# Mutations in a minibinder against a Tylenchina gamma-glutamylcyclotransferase family protein

The target was a gamma-glutamylcyclotransferase family protein from Tylenchina.

Target sequence: MTYERHLVFLYGTLKTGEPNHHVLNNPDTGVHELIGIGHTIEKFTLVIATQFNIPFLLNEPGKGHQITGEIYSVDEKKLAELDRLEDYPNLYKREKHSIKMINDEVLHAWIYLLPIWSEEIVQTASAPLQIYNSNGPHGRVLEKTKILEIMERENLNLFQLIKGTQEI

Starting binder sequence: GERERRRERREELRRELEALFRRFEELLQEFFAFQRELREFQEGGSSEGEIERVENEVWFTEYRLARVFTFYEMTLRELENF

Folding the sequences together gives this model.
Amino acid sequence: MTYERHLVFLYGTLKTGEPNHHVLNNPDTGVHELIGIGHTIEKFTLVIATQFNIPFLLNEPGKGHQITGEIYSVDEKKLAELDRLEDYPNLYKREKHSIKMINDEVLHAWIYLLPIWSEEIVQTASAPLQIYNSNGPHGRVLEKTKILEIMERENLNLFQLIKGTQEI
Amino acid sequence: GERERRRERREELRRELEALFRRFEELLQEFFAFQRELREFQEGGSSEGEIERVENEVWFTEYRLARVFTFYEMTLRELENF
Repeated sequence: MTYERHLVFLYGTLKTGEPNHHVLNNPDTGVHELIGIGHTIEKFTLVIATQFNIPFLLNEPGKGHQITGEIYSVDEKKLAELDRLEDYPNLYKREKHSIKMINDEVLHAWIYLLPIWSEEIVQTASAPLQIYNSNGPHGRVLEKTKILEIMERENLNLFQLIKGTQEI
Repeated sequence: GERERRRERREELRRELEALFRRFEELLQEFFAFQRELREFQEGGSSEGEIERVENEVWFTEYRLARVFTFYEMTLRELENF
């Protein structure tokens, strides 16, 4: 019995050598296989917002760059896990788009895209990127061991509101 | 008119902020649940592989929190500037 496979284009922190790649490697959440490197045929705006070094791919086709990333073949279980990790459909949406591989083959793969964004993201984001590297020249650093501490320092009131609603 | 569009935008931002608050709260509960699981595994002598799996869940949930926090903060600041 063969399982259905899906092609997914990953452009951010889940790529090989990026900080969240280990999430793909968890065998309890399904199967994945790296197919190769390619770029979107369509242009998109890829930016890094805030100090957390988180890439956002805006669903604004025709602007920005053709985005470089990796195509993976995943089973249905891994696709569902990726949907959960990307907060699909609540935050990100996914659409199929054409990817031109380094060997010139054109594949059609799911891409997670941000369909709605605040103007603050545009005002504070990096310049549009062709490729995301967490250690790239965008001048932003993800400090993995201090993320929660930073969030609490920047908005203590949010954490106190949550604490209050849990007690009531 | 322009005043009506501003009012509608403000209400949209408030609704978005409320949704982001709920999402952040949910993720924070997931984060604490994974942290508790990690401590139980470490204290209970679980294998290194089992501990590493839960450590990865803690870390990635923290990453997802940061993503939602980013949108919450930007939405809040936009609303405060109205």

All structures and mutation effects were predicted computationally, and none was measured.

## 1. Tyr63Trp and Phe71Leu

In the binder's second helix, Tyr63 hydrogen-bonded to target Thr13 and touched Asn20 and Ile54, while Phe71 lay against target Phe56, Leu91 and Leu114. The modelled interface improved greatly, and this mutant became the incumbent, the best design so far. Trp63 lost the hydrogen bond but spanned target Thr13, Ile54 and Leu142; Leu71 kept its predecessor's partners. The larger ring may fill this mostly nonpolar site better, although neither mutation was tested alone.

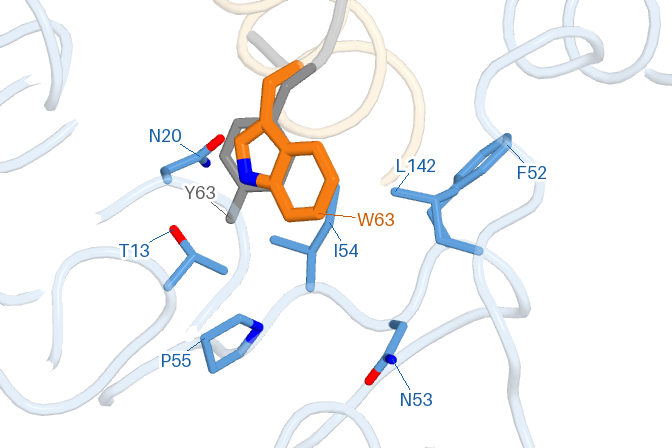
Tyr63Trp near target Thr13, Asn20, Ile54 and Leu142, with the old side chain gray, the new one orange and target residues blue. The close-ups each come from a single predicted structure, whose polar contacts are dashed; a bond that most other predictions lack is treated as absent in the text.

## 2. Arg9Asp, Glu57Arg and Glu73Pro

Arg9, in the first helix, hydrogen-bonded to the backbone of target Trp117. In the second, Glu57 formed a salt bridge with target Arg84, and Glu73 hydrogen-bonded to target Asn155. The modelled interface deteriorated sharply, and the mutant was discarded. None of the new residues held a steady contact. Proline probably disrupted the helix, and Arg57 may have been repelled by target Arg84.

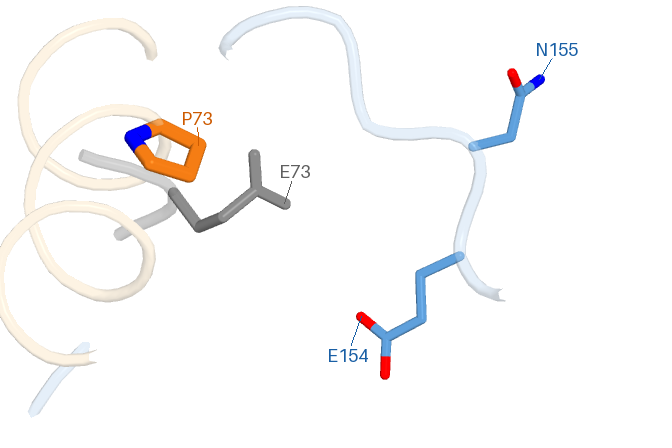
Glu73Pro beside target Glu154 and Asn155.

## 3. Trp63Thr and Arg64Trp

Binder Trp63 rested on target Thr13, Ile54 and Leu142, and binder Arg64 hydrogen-bonded to the backbone of target Arg84. A large deterioration in the modelled interface left the incumbent in place. Thr63 only grazed target Asn20 and Ile54, while Trp64 settled against target Arg84 and Leu85. A ring at the neighbouring position apparently could not compensate for the space vacated at 63.

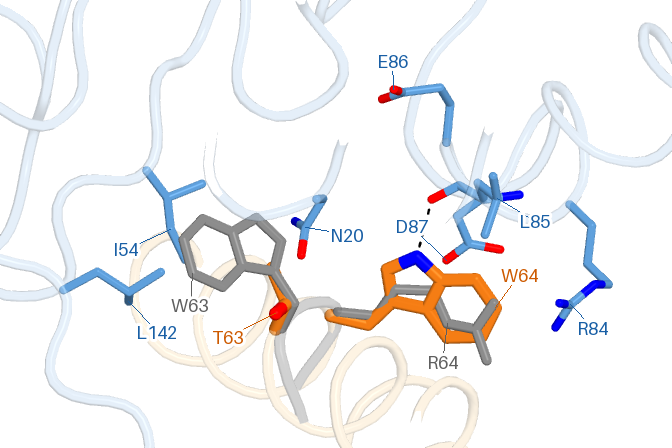
Trp63Thr and Arg64Trp near target Asn20, Ile54, Arg84 and Leu85.

## 4. Phe21Met and Leu65Gln

Phe21, in the first helix, touched target Leu158, Leu161 and Ile162; Leu65, in the second, touched target Met151. The modelled interface was essentially unchanged, and the incumbent stayed. Met21 retained only target Leu158, and Gln65 still reached Met151, suggesting that neither position required its original hydrophobic side chain.

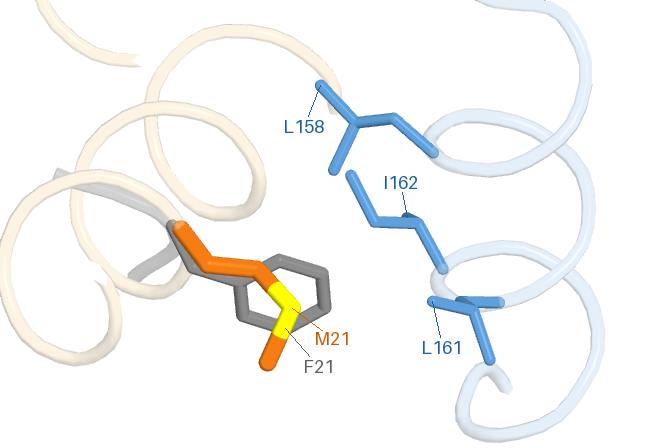
Phe21Met beside target Leu158, Leu161 and Ile162.

## 5. Arg9Asn, Phe60Ser and Leu76Met

Binder Arg9 bonded to the target Trp117 backbone, Phe60 lay on target Asn20 and Leu85, and Leu76 brushed target Asn155. These mutations made little difference to the modelled interface and were dropped. Asn9 lost the bond, while Ser60 and Met76 made only marginal contacts. Binder Trp59 gained contacts with target Pro19, perhaps offsetting the missing ring.

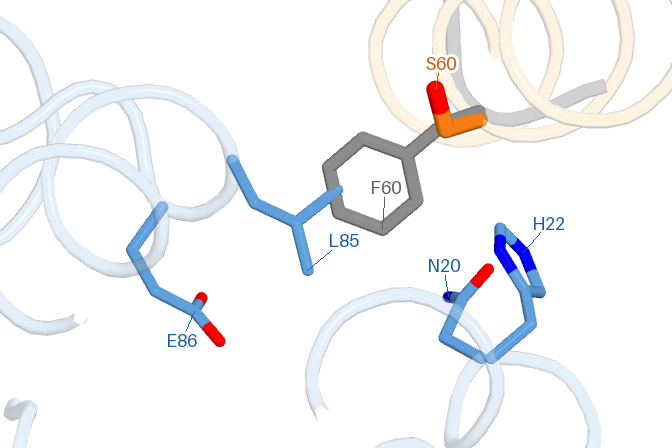
Phe60Ser near target Asn20, His22 and Leu85.

## 6. Trp63Leu, Arg67Met and Leu71Lys

Along the second helix, Trp63 covered target Thr13, Ile54 and Leu142; Arg67 paired with target Glu86 and touched Ile54, Phe56, Leu91 and Tyr92; and Leu71 met target Phe56, Leu91 and Leu114. The modelled interface deteriorated severely, so the incumbent was retained. Leu63 made only glancing contacts, Met67 lost the salt bridge, and Lys71 lost target Phe56 while bonding to the Ile116 backbone. Poorer filling at 63 and a charge on a hydrophobic patch were both plausible causes.

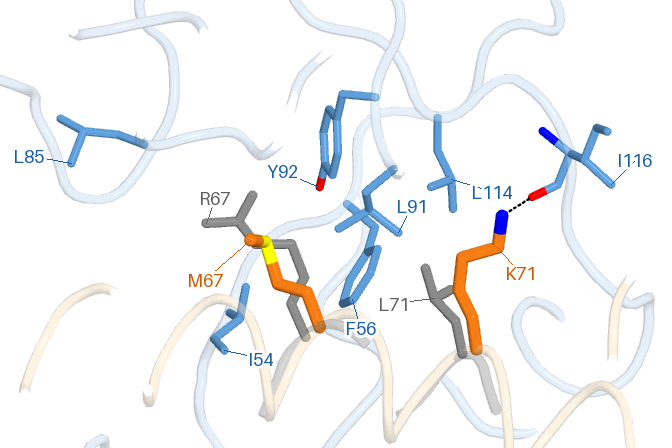
Arg67Met and Leu71Lys among target Ile54, Phe56, Leu91, Leu114 and Ile116.

## 7. Gln29Gly and Met74Gly

Binder Gln29 skimmed target Gln166, and binder Met74 leaned on target Glu120 and Ile121. No appreciable change in the modelled interface followed, and neither mutation was kept. Gly29 had no steady partner, but Gly74 preserved a backbone hydrogen bond to target Ser118. Binder Leu71 now reached target Ile121, possibly substituting for the methionine.

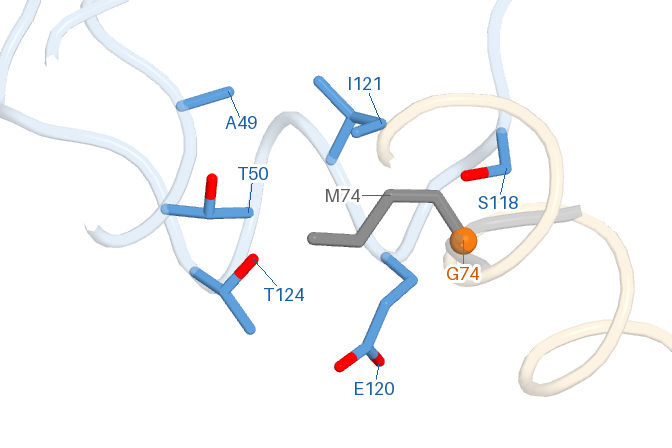
Met74Gly near target Ser118, Glu120 and Ile121.

## 8. Phe31Met and Phe60Trp

Phe31, in the first helix, contacted target Leu148, and binder Phe60 contacted target Asn20 and Leu85. The modelled interface held level, as did the incumbent's sequence, since neither mutation was adopted. Met31 kept its partner, while Trp60 added target Leu14, Val23 and a hydrogen bond to the Leu85 backbone. The contacts did not explain the absence of a gain.

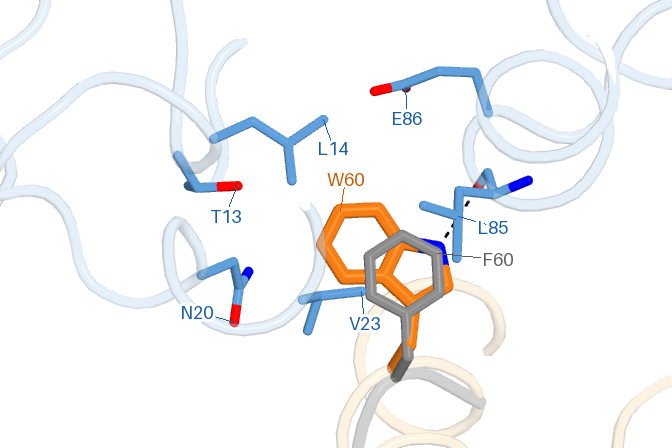
Phe60Trp among target Leu14, Asn20, Val23 and Leu85.

## 9. Asn56Glu and Glu62Ala

In the second helix, Asn56 hydrogen-bonded to target His22, while Glu62 touched target Ile147 and bonded to the Leu148 backbone. The modelled interface improved, making this mutant the incumbent. Glu56 kept the bond, Ala62 met target Met151, and first-helix contacts shifted along the same target helix. Removing a carboxylate from these hydrophobic surroundings may have helped, though Glu56 could also have contributed.

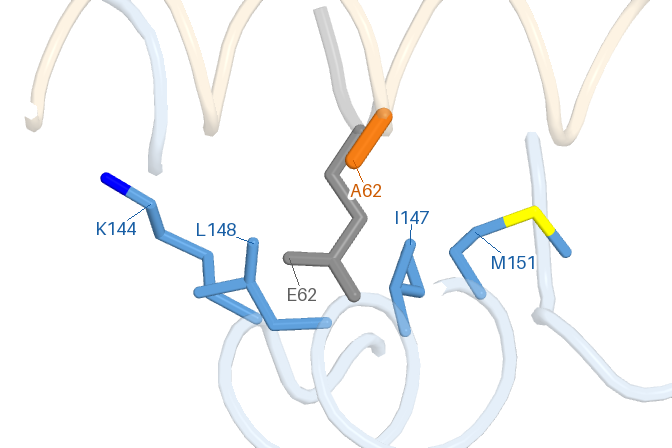
Glu62Ala beside target Ile147, Leu148 and Met151.

## 10. Phe24Tyr, Phe60Ile and Thr70Ser

Binder Phe24 lay against target Leu158 and Ile162, Phe60 against target Val23 and Leu85, and Thr70 against target Thr50. With these mutations the modelled interface improved, and all three were carried forward. Tyr24 kept target Leu158 and hydrogen-bonded to Asn155, Ile60 touched target Arg84 and Leu85, and Ser70 stayed on target Thr50. Tyrosine plausibly suited a helix face mixing polar and nonpolar groups, but its effect was not isolated.

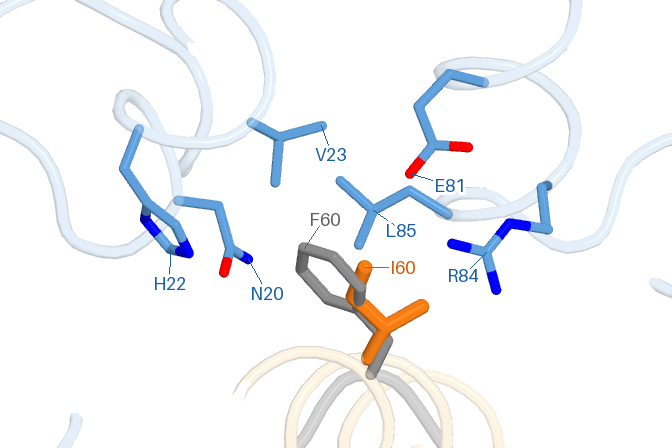
Phe60Ile near target Val23, Arg84 and Leu85.

## 11. Ala62Val and Trp63Met

Binder Ala62 now lightly touched target Ile147, Leu148 and Met151, while Trp63 contacted target Thr13, Ile54, Leu85, Leu142 and Ile147. The modelled interface deteriorated, and the mutant was set aside. Val62 pressed against target Ile147 and Leu148, but Met63 reached only target Val141. A flexible hydrophobic chain seemed a poor substitute for the broad indole ring, although crowding by valine remained possible.

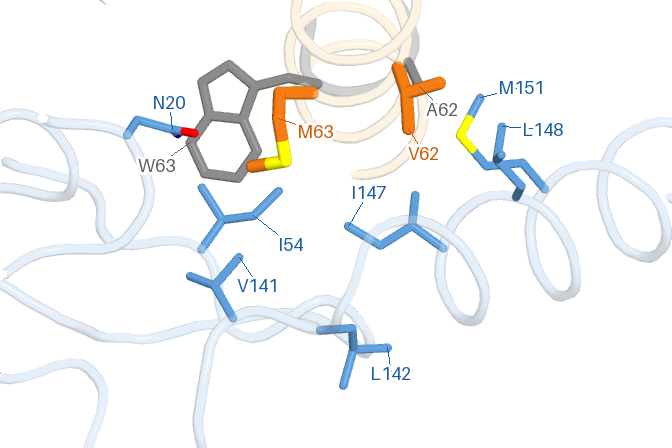
Ala62Val and Trp63Met near target Ile54, Val141, Ile147 and Leu148.

## 12. Arg9Tyr and Arg67Asn

Binder Arg9 bonded to the target Trp117 backbone. Binder Arg67 touched target Ile54 and Phe56, bonded to the Leu85 backbone and formed a salt bridge with Glu86. The modelled interface was about as good as before, and the incumbent stood. Tyr9 had no steady contact, while Asn67 hydrogen-bonded to target Tyr92. The salt bridge thus appeared dispensable, at least with another polar contact in its place.

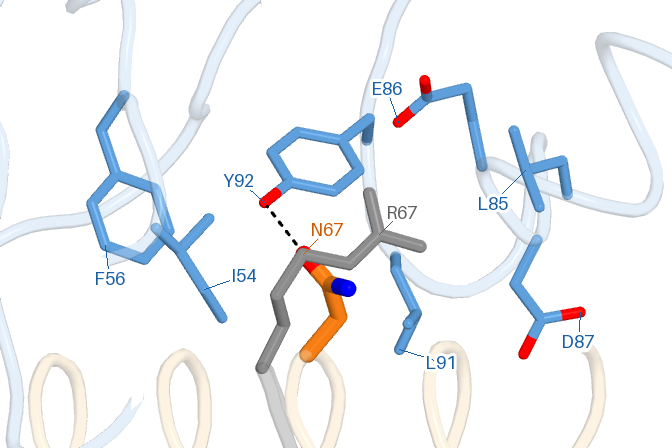
Arg67Asn among target Ile54, Phe56, Glu86 and Tyr92.

## 13. Glu16Met and Phe21Ala

In the first helix, Glu16 touched target Ile116 and Phe21 touched target Ile162. The modelled interface neither improved nor deteriorated noticeably, so both mutations were left behind. Met16 added target Trp117, and Ala21 met target Gln166. As in mutant 4, the ring at 21 seemed to contribute little.

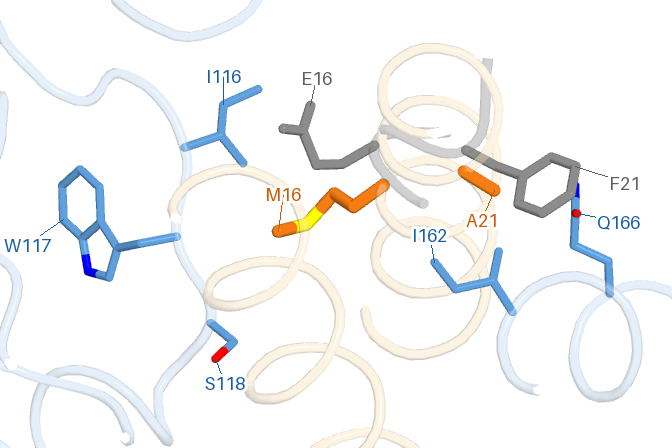
Glu16Met and Phe21Ala near target Ile116, Trp117, Ile162 and Gln166.

## 14. Arg64Lys and Phe69Leu

Binder Arg64 bonded to the target Arg84 backbone and paired with Asp87; binder Phe69 rested on target Met151 and Glu154. Little changed in the modelled interface, and the incumbent remained. Lys64 kept the backbone bond without the salt bridge, and Leu69 kept target Met151. These conservative replacements probably preserved enough of the original chemistry.

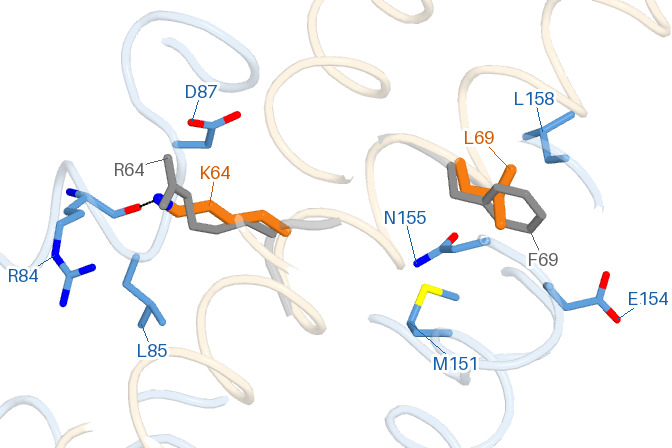
Arg64Lys and Phe69Leu near target Arg84, Asp87, Met151 and Glu154.

## 15. Trp63Gln, Ser70Glu and Glu78Val

Binder Trp63 occupied the site lined by target Thr13, Ile54, Leu85, Leu142 and Ile147. Binder Ser70 touched target Thr50, and Glu78 hydrogen-bonded to target Ser118 and the Glu119 backbone. The modelled interface deteriorated greatly, and the mutant was rejected. Gln63 offered only a hydrogen bond to target Asn20, Glu70 bonded to target Gln51, and Val78 lost both bonds. The new polar contacts probably could not replace the tryptophan's packing.

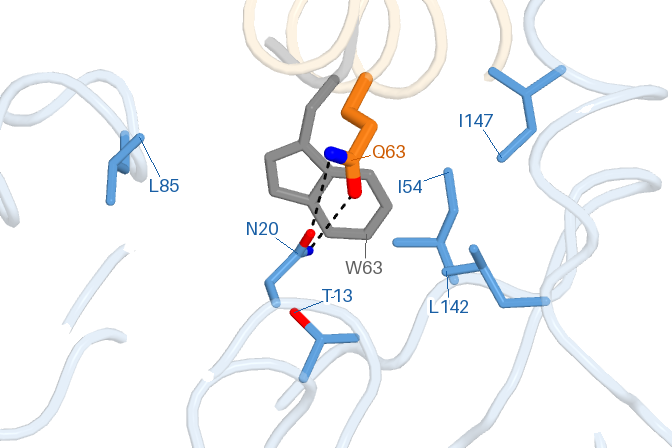
Trp63Gln among target Thr13, Asn20, Ile54, Leu85, Leu142 and Ile147.

## Final design and target preferences

Mutant 10 was the best overall, with a confidently predicted interface greatly improved over the start. It carried Phe24Tyr, Asn56Glu, Phe60Ile, Glu62Ala, Tyr63Trp, Thr70Ser and Phe71Leu.

Final binder sequence: GERERRRERREELRRELEALFRRYEELLQEFFAFQRELREFQEGGSSEGEIERVEEEVWITAWRLARVFSLYEMTLRELENF

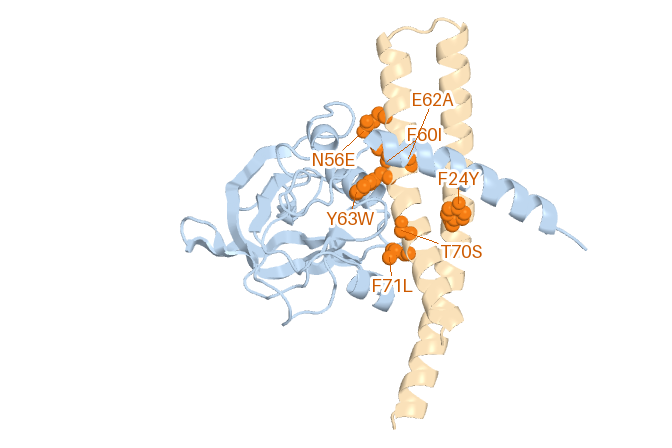
The final complex, with the target pale blue, the binder pale orange and side chains that differ from the start as orange spheres.

The predictions most consistently favored tryptophan at binder position 63, against target Thr13, Ile54, Leu85, Leu142 and Ile147. Every mutant replacing it fared worse, although each carried other mutations. They also favored, always in combination, leucine at 71 against target Phe56, Leu91 and Leu114; alanine at 62 beside target Met151, together with glutamate at 56 bonding to target His22; and tyrosine at 24 bonding to target Asn155, together with Ile60 and Ser70.

Binder positions 9, 21, 60 and 74 appeared permissive, and polar alternatives were tolerated at 64 and 67. The predictions argued against smaller side chains at 63 and, less certainly, against lysine at 71, arginine at 57 and proline within the second helix.